Q: The target is a DinB-like domain-containing protein from Bacteroidota.

Its sequence is: MNQAIQIIVKPRIKVLEIIQPLTIEQLNVIPAGFNNNIIWNLGHMIAAQQGICYKRAGLDTIVDEAFFNRYKPGSKPEQFLDAAELEKITGLFSSTLTQLEADLNTDIFANYPAWTTRYGADLSNVNEAVAFLPFHEGLHIGTVIAMSKLV

The starting minibinder is: HGDTDTEDMIDYFERQARESLARSRAEGDIERGRRIARRALYFARLQLSIVEERRRQRGDKDPTAEQAAQALLDEVEAHYDRADRAARRARR

Predicted structure:
């Protein structure tokens, strides 16, 4: 297993445990001073990983366009997201890592473009993109932990 | 020895569901038993969702893992329903 993927697995498990006591209503609360909520941040971890690794390379994602647009960078919660959506996000937490690990053993990323993330990290190949993911997911997990104390 | 660091999400949530179910069954306090049963239900549902999505992703036609996850969920749901009814009767 790729080292960066290995680092992501346990924090994704942990964030799902942290939110276990919360109601679906609490997951949808936008706390004072924030522009989004817990469930959006969970979906965003998926959308960002798919965007950074696949959409940037011109490759198909395993999420549909509606899902990606709901959680992509720059989006915000615009509707109540129910238990079925949380269930979908949970499945994708696992399947997007399985997809990425399998695909890293192939050459589909050979034409990965150079670009700069909104956090200033310069990425020029898929290995650099994958190495960036623990930072980005850690940022959003930290946000979820903070929000969980406010809802 | 090789993969102790790579516990699969499916295996992890299955274990959490089963441990919570066992704890709920052994719990003497009715309301605490209900809360623990709800935790078991949460993890059983997470596990099934992951199994279903991985099978869809792979196109795998072997239903064994999904059937096992569904059986666990059915068992936990039956227990939760009993614990929930007991808690509601105790509040009367």

A: Every structure described here, and every gain, loss or tie, is a computed estimate rather than a measurement.

Q: What does the binder change D5P do?

A: D5, in the binder's first helix, only grazes target K10. Proline is predicted to improve binding greatly, and this candidate becomes the parent. The binder shifts, settling P5 against target M1, V9, L97 and T98. Binder T4 now meets target T98, and binder T6 hydrogen-bonds to the backbone of target S94, though the second helix gives up some contacts. A nonpolar ring probably suits this largely hydrophobic patch better than a carboxylate.

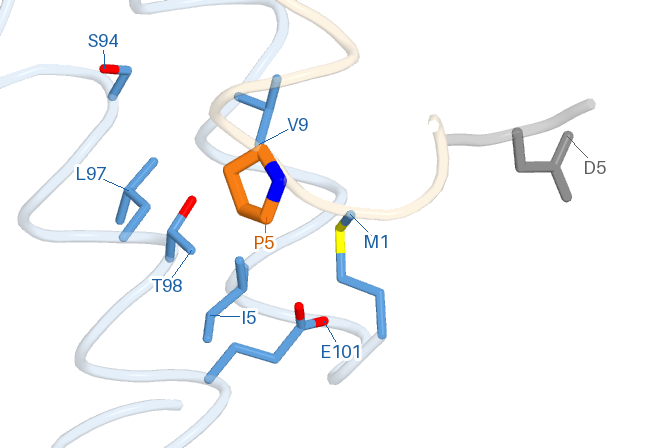
D5P near target M1, V9, L97 and T98, with the old binder laid onto the new pose, the old side chain gray, the new one orange and target residues blue. The close-ups each come from a single predicted structure, whose polar contacts are dashed; the text follows the consensus of the predictions, so the two can differ.

Q: What about T6R?

A: In the parent, T6 hydrogen-bonds to target T98 and the backbone of target S94. Predicted affinity falls sharply. The candidate has no reliable pose, so contacts cannot explain the result, although a positive charge may be unwelcome here.

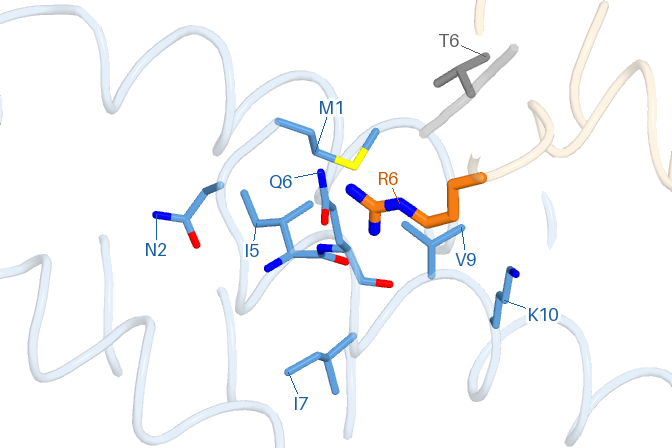
T6R laid onto the parent's pose, with target residues including M1, I5, V9 and K10.

Q: How do D8I and Y42W fare together?

A: D8 just brushes target M1 and V9. Y42, in the second helix, lies against target L16 and Q20 and hydrogen-bonds to the L16 backbone. The pair is computed to be favorable, and both changes enter the parent. I8 rests on target V9, while W42 keeps the backbone bond and contacts target I19, Q20 and L86. Added hydrophobic contact is a plausible reason, but this comparison cannot divide the credit.

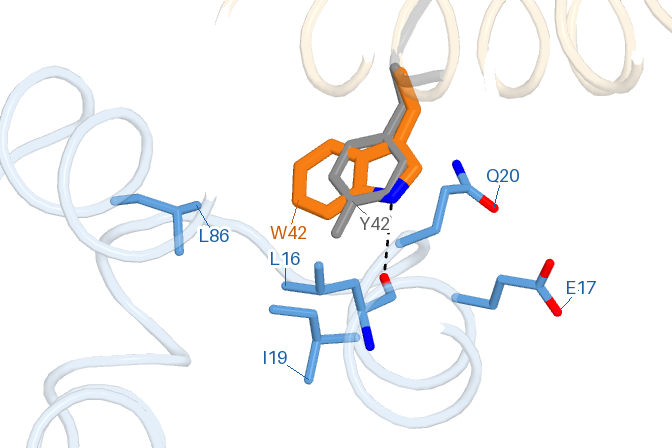
Y42W with target L16, E17, I19, Q20 and L86.

Q: What happens with M9T?

A: M9 reaches from the first helix to target V9, R12, I13, F93 and S94. The modelled interaction gets much weaker. Threonine retains only target I13 and S94, and a new salt bridge from binder R39 to target E17 does not compensate. The short, branched side chain probably cannot fill the space that methionine occupies between the target's helices.

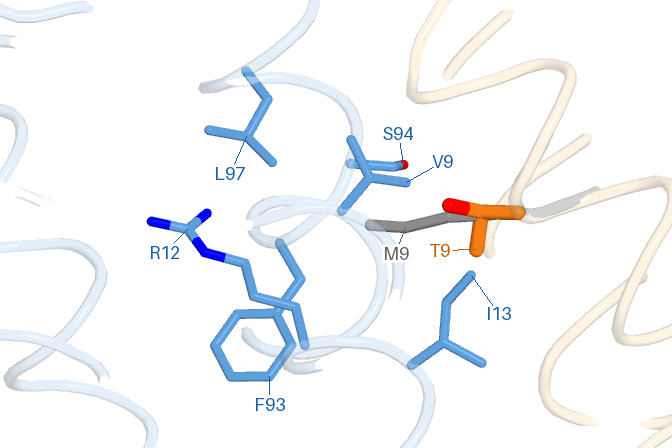
M9T among target V9, R12, I13, F93 and S94.

Q: And W42Y combined with S49A?

A: W42 contacts target I19, Q20 and L86 and bonds to the L16 backbone; S49, further along the second helix, touches target E87 and T90. This candidate is inferior by the score, so the parent stays. Y42 keeps the bond but trades target I19 and L86 for contact with L16, and A49 touches only target E87. Binder Q57 also loses its hydrogen bond to the backbone of target S95. Small packing losses may be adding up.

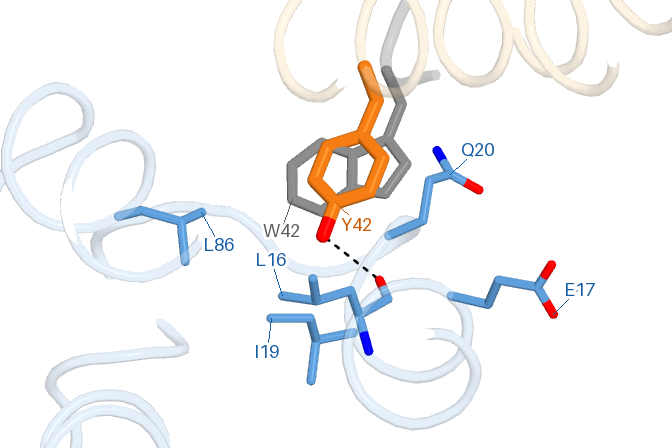
W42Y beside target L16, I19, Q20 and L86.

Q: What does E53I do?

A: E53, in the second helix, lies against target G91 and S95 and hydrogen-bonds to the latter. The change is predicted to impair binding severely. Isoleucine reaches only target G91, and binder S49 comes away from target E87 and T90. This site seems to prefer glutamate's flexible, acidic side chain to a branched hydrocarbon.

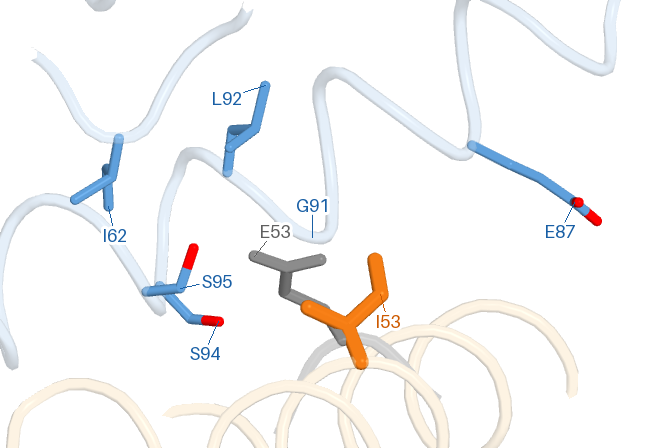
E53I with target E87, G91, L92 and S95.

Q: How about W42H with I50S?

A: W42 holds its patch around target L16, I19 and L86, while I50, on the same helix, covers target T90 and S94. The combination is computed to be strongly unfavorable. H42 loses the backbone bond and meets target E87 instead, and S50 hardly reaches target S94. The binder shifts, pulling P5 off target L97 and T98. Smaller, more polar side chains may fail to seat the helix, though neither change can be blamed alone.

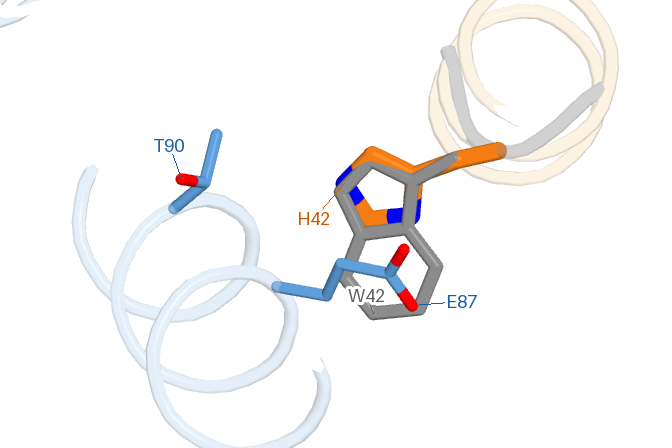
W42H near target E87 and T90, with the old binder laid onto the new pose.

Q: What does S49A do by itself?

A: S49 sits against target E87 and T90. Predicted affinity is essentially unchanged, and the parent keeps serine. Alanine makes the same contacts, suggesting that the hydroxyl adds little. Binder Q57 again loses its bond to target S95, here without evident cost.

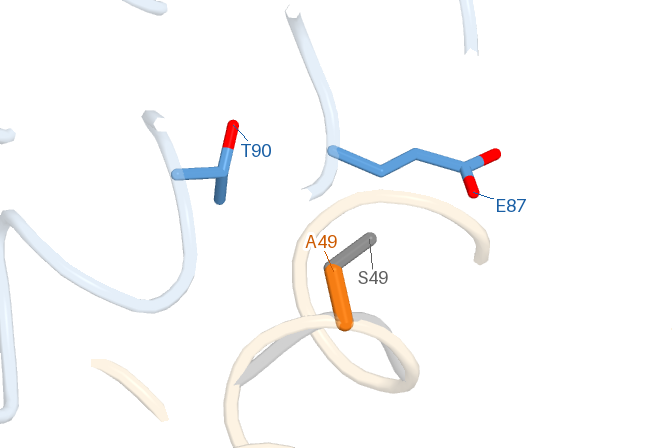
S49A beside target E87 and T90.

Q: What about E53H and Q57Y together?

A: E53 touches target G91, and both residues contact and hydrogen-bond to target S95, Q57 through that serine's backbone. The modelled interaction gets weaker. H53 still bonds to target S95 and touches G91 and L92, while Y57 contacts target I62, S95 and Q99, bonding to Q99. However, binder S49 loses target E87 and T90, and binder I50 loses target S94. The rings may make their contacts at the expense of the neighboring helical turn.

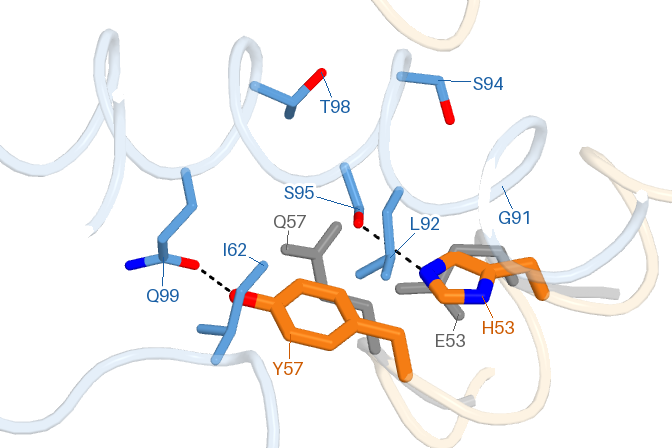
E53H and Q57Y with target I62, G91, L92, S95 and Q99.

Q: And R34Y paired with S49A?

A: R34, in the second helix, has no consistent target contact; S49 touches target E87 and T90. The candidate is level with the parent by the score and is not carried forward. Y34 finds no steady partner either, and A49 preserves serine's contacts, which probably explains the tie.

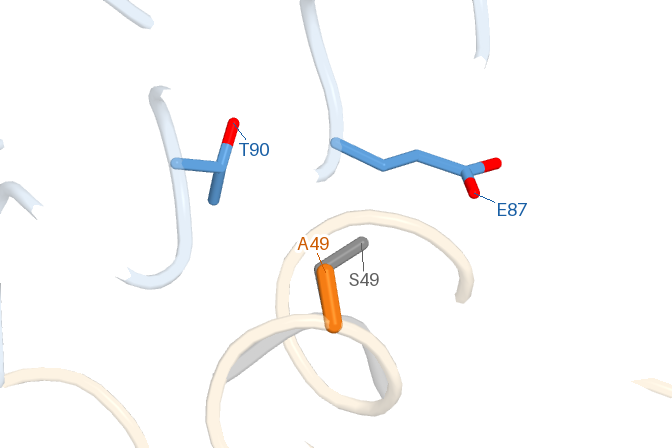
S49A with target E87 and T90.

Q: What comes of T4L with R39T?

A: T4, in the loop before the first helix, touches target T98, and R39, in the second helix, lies against target Q20. Predicted affinity falls steeply. L4 still meets target T98, but T39 scarcely reaches target Q20. Losing arginine's length or charge may matter, as may altering the start of the first helix, but these modest contact differences do not explain so large a drop.

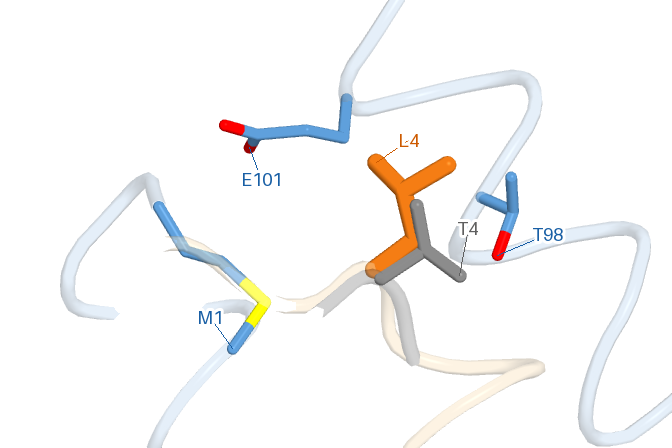
T4L near target M1, T98 and E101.

Q: How do I50T and E53K fare?

A: I50 covers target T90 and S94, and E53 contacts target G91 and bonds to S95. The pair is predicted to impair binding. T50 only skims target S94, and K53 stays against target G91 and S95 without the hydrogen bond. Binder S49 and F13 lose contacts too, although binder R39 gains a salt bridge to target E17. The lost bond or reversed charge at position 53 may contribute.

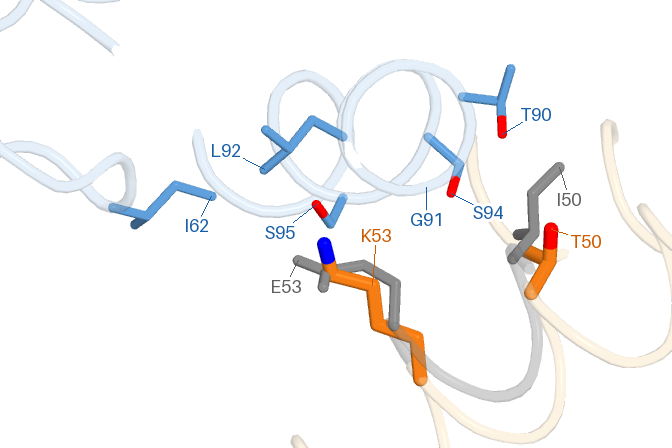
I50T and E53K with target T90, G91, S94 and S95.

Q: What if I50T comes with E52R?

A: I50 again starts against target T90 and S94, while nearby binder E52 has no lasting target contact. This pair is computed to be about neutral, and the parent stands. T50 makes only glancing contact, R52 finds no steady partner, and the salt bridge from binder R39 to target E17 reappears. Threonine thus seems tolerable, pointing to E53K as the likelier problem in the previous candidate, unless E52R compensates here.

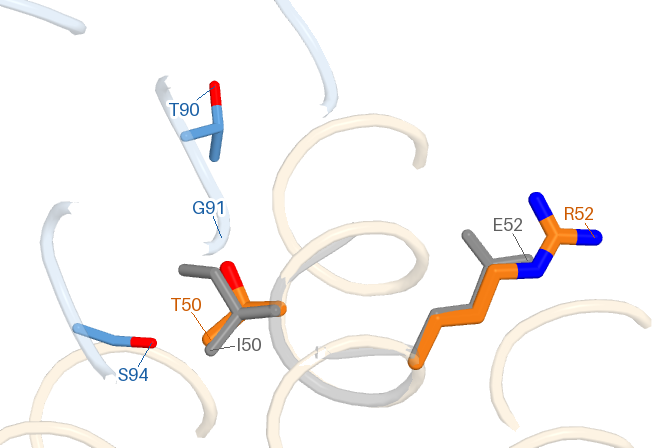
I50T and E52R with target T90, G91 and S94.

Q: What does W42Y do alone?

A: W42 touches target I19, Q20 and L86 and bonds to the L16 backbone. The modelled interaction is about as strong as before, and tryptophan stays. Y42 keeps that bond and rests against target L16 and Q20, so either ring appears adequate. This suggests that D8I supplies much of the earlier paired gain. It also shows that W42Y and S49A, each about neutral alone, carry a predicted cost together.

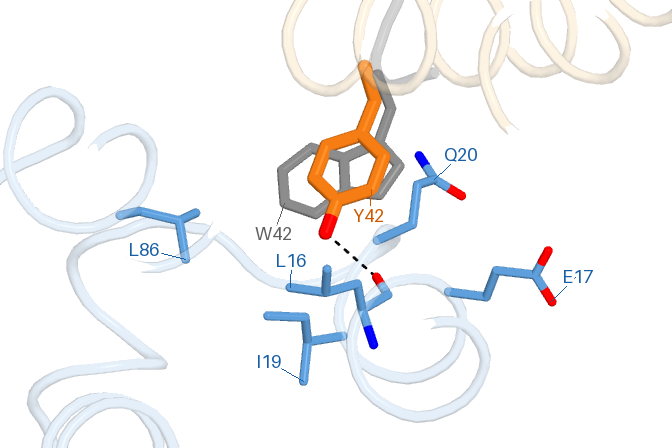
W42Y with target L16, E17, I19, Q20 and L86.

Q: And T6Y with R38N?

A: T6 hydrogen-bonds to target S94 and T98, while R38, in the second helix, lightly brushes target Q20, P21 and L22. Predicted affinity holds roughly steady, and neither change is kept. Y6 lies against target S94, S95 and T98 without those bonds, and N38 just grazes target Q20. Ring packing may replace the hydrogen bonding, so bulk alone is unlikely to explain the result for T6R.

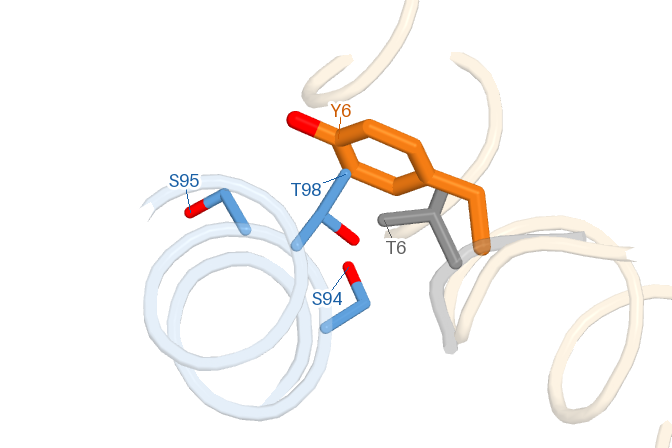
T6Y beside target S94, S95 and T98.

Q: Which candidate ranks highest overall?

A: The one carrying D5P, D8I and Y42W, which is far superior to the start by the score and has a confidently predicted interface.

Its sequence is: HGDTPTEIMIDYFERQARESLARSRAEGDIERGRRIARRALWFARLQLSIVEERRRQRGDKDPTAEQAAQALLDEVEAHYDRADRAARRARR

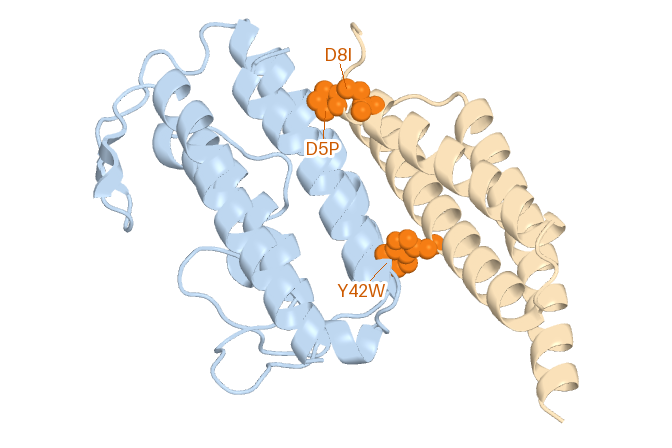
The whole final complex, with the target pale blue, the binder pale orange and side chains that differ from the start as orange spheres.

Q: What does this target want from a binder?

A: On the binder's first helix, the predictions favor nonpolar side chains: proline at 5 against target M1, V9 and L97, a long methionine at 9 reaching target I13 and F93, and probably isoleucine at 8. Binder Y12 and F13 extend this surface across target I13, L16 and E17, though no candidate varies them. Position 6 accepts threonine or, apparently, tyrosine.

On the second helix, they favor tryptophan or tyrosine at 42, bonding to the backbone of target L16, and glutamate at 53, bonding to target S95. Position 49 takes serine or alanine, and 50 takes isoleucine or perhaps threonine, while 34, 38 and 52 look permissive.

The predictions argue against aspartate at 5, arginine at 6, threonine at 9 and isoleucine at 53. They also disfavor the pairs T4L with R39T, W42H with I50S, E53H with Q57Y, I50T with E53K, and W42Y with S49A, even though each change in that last pair is tolerated alone.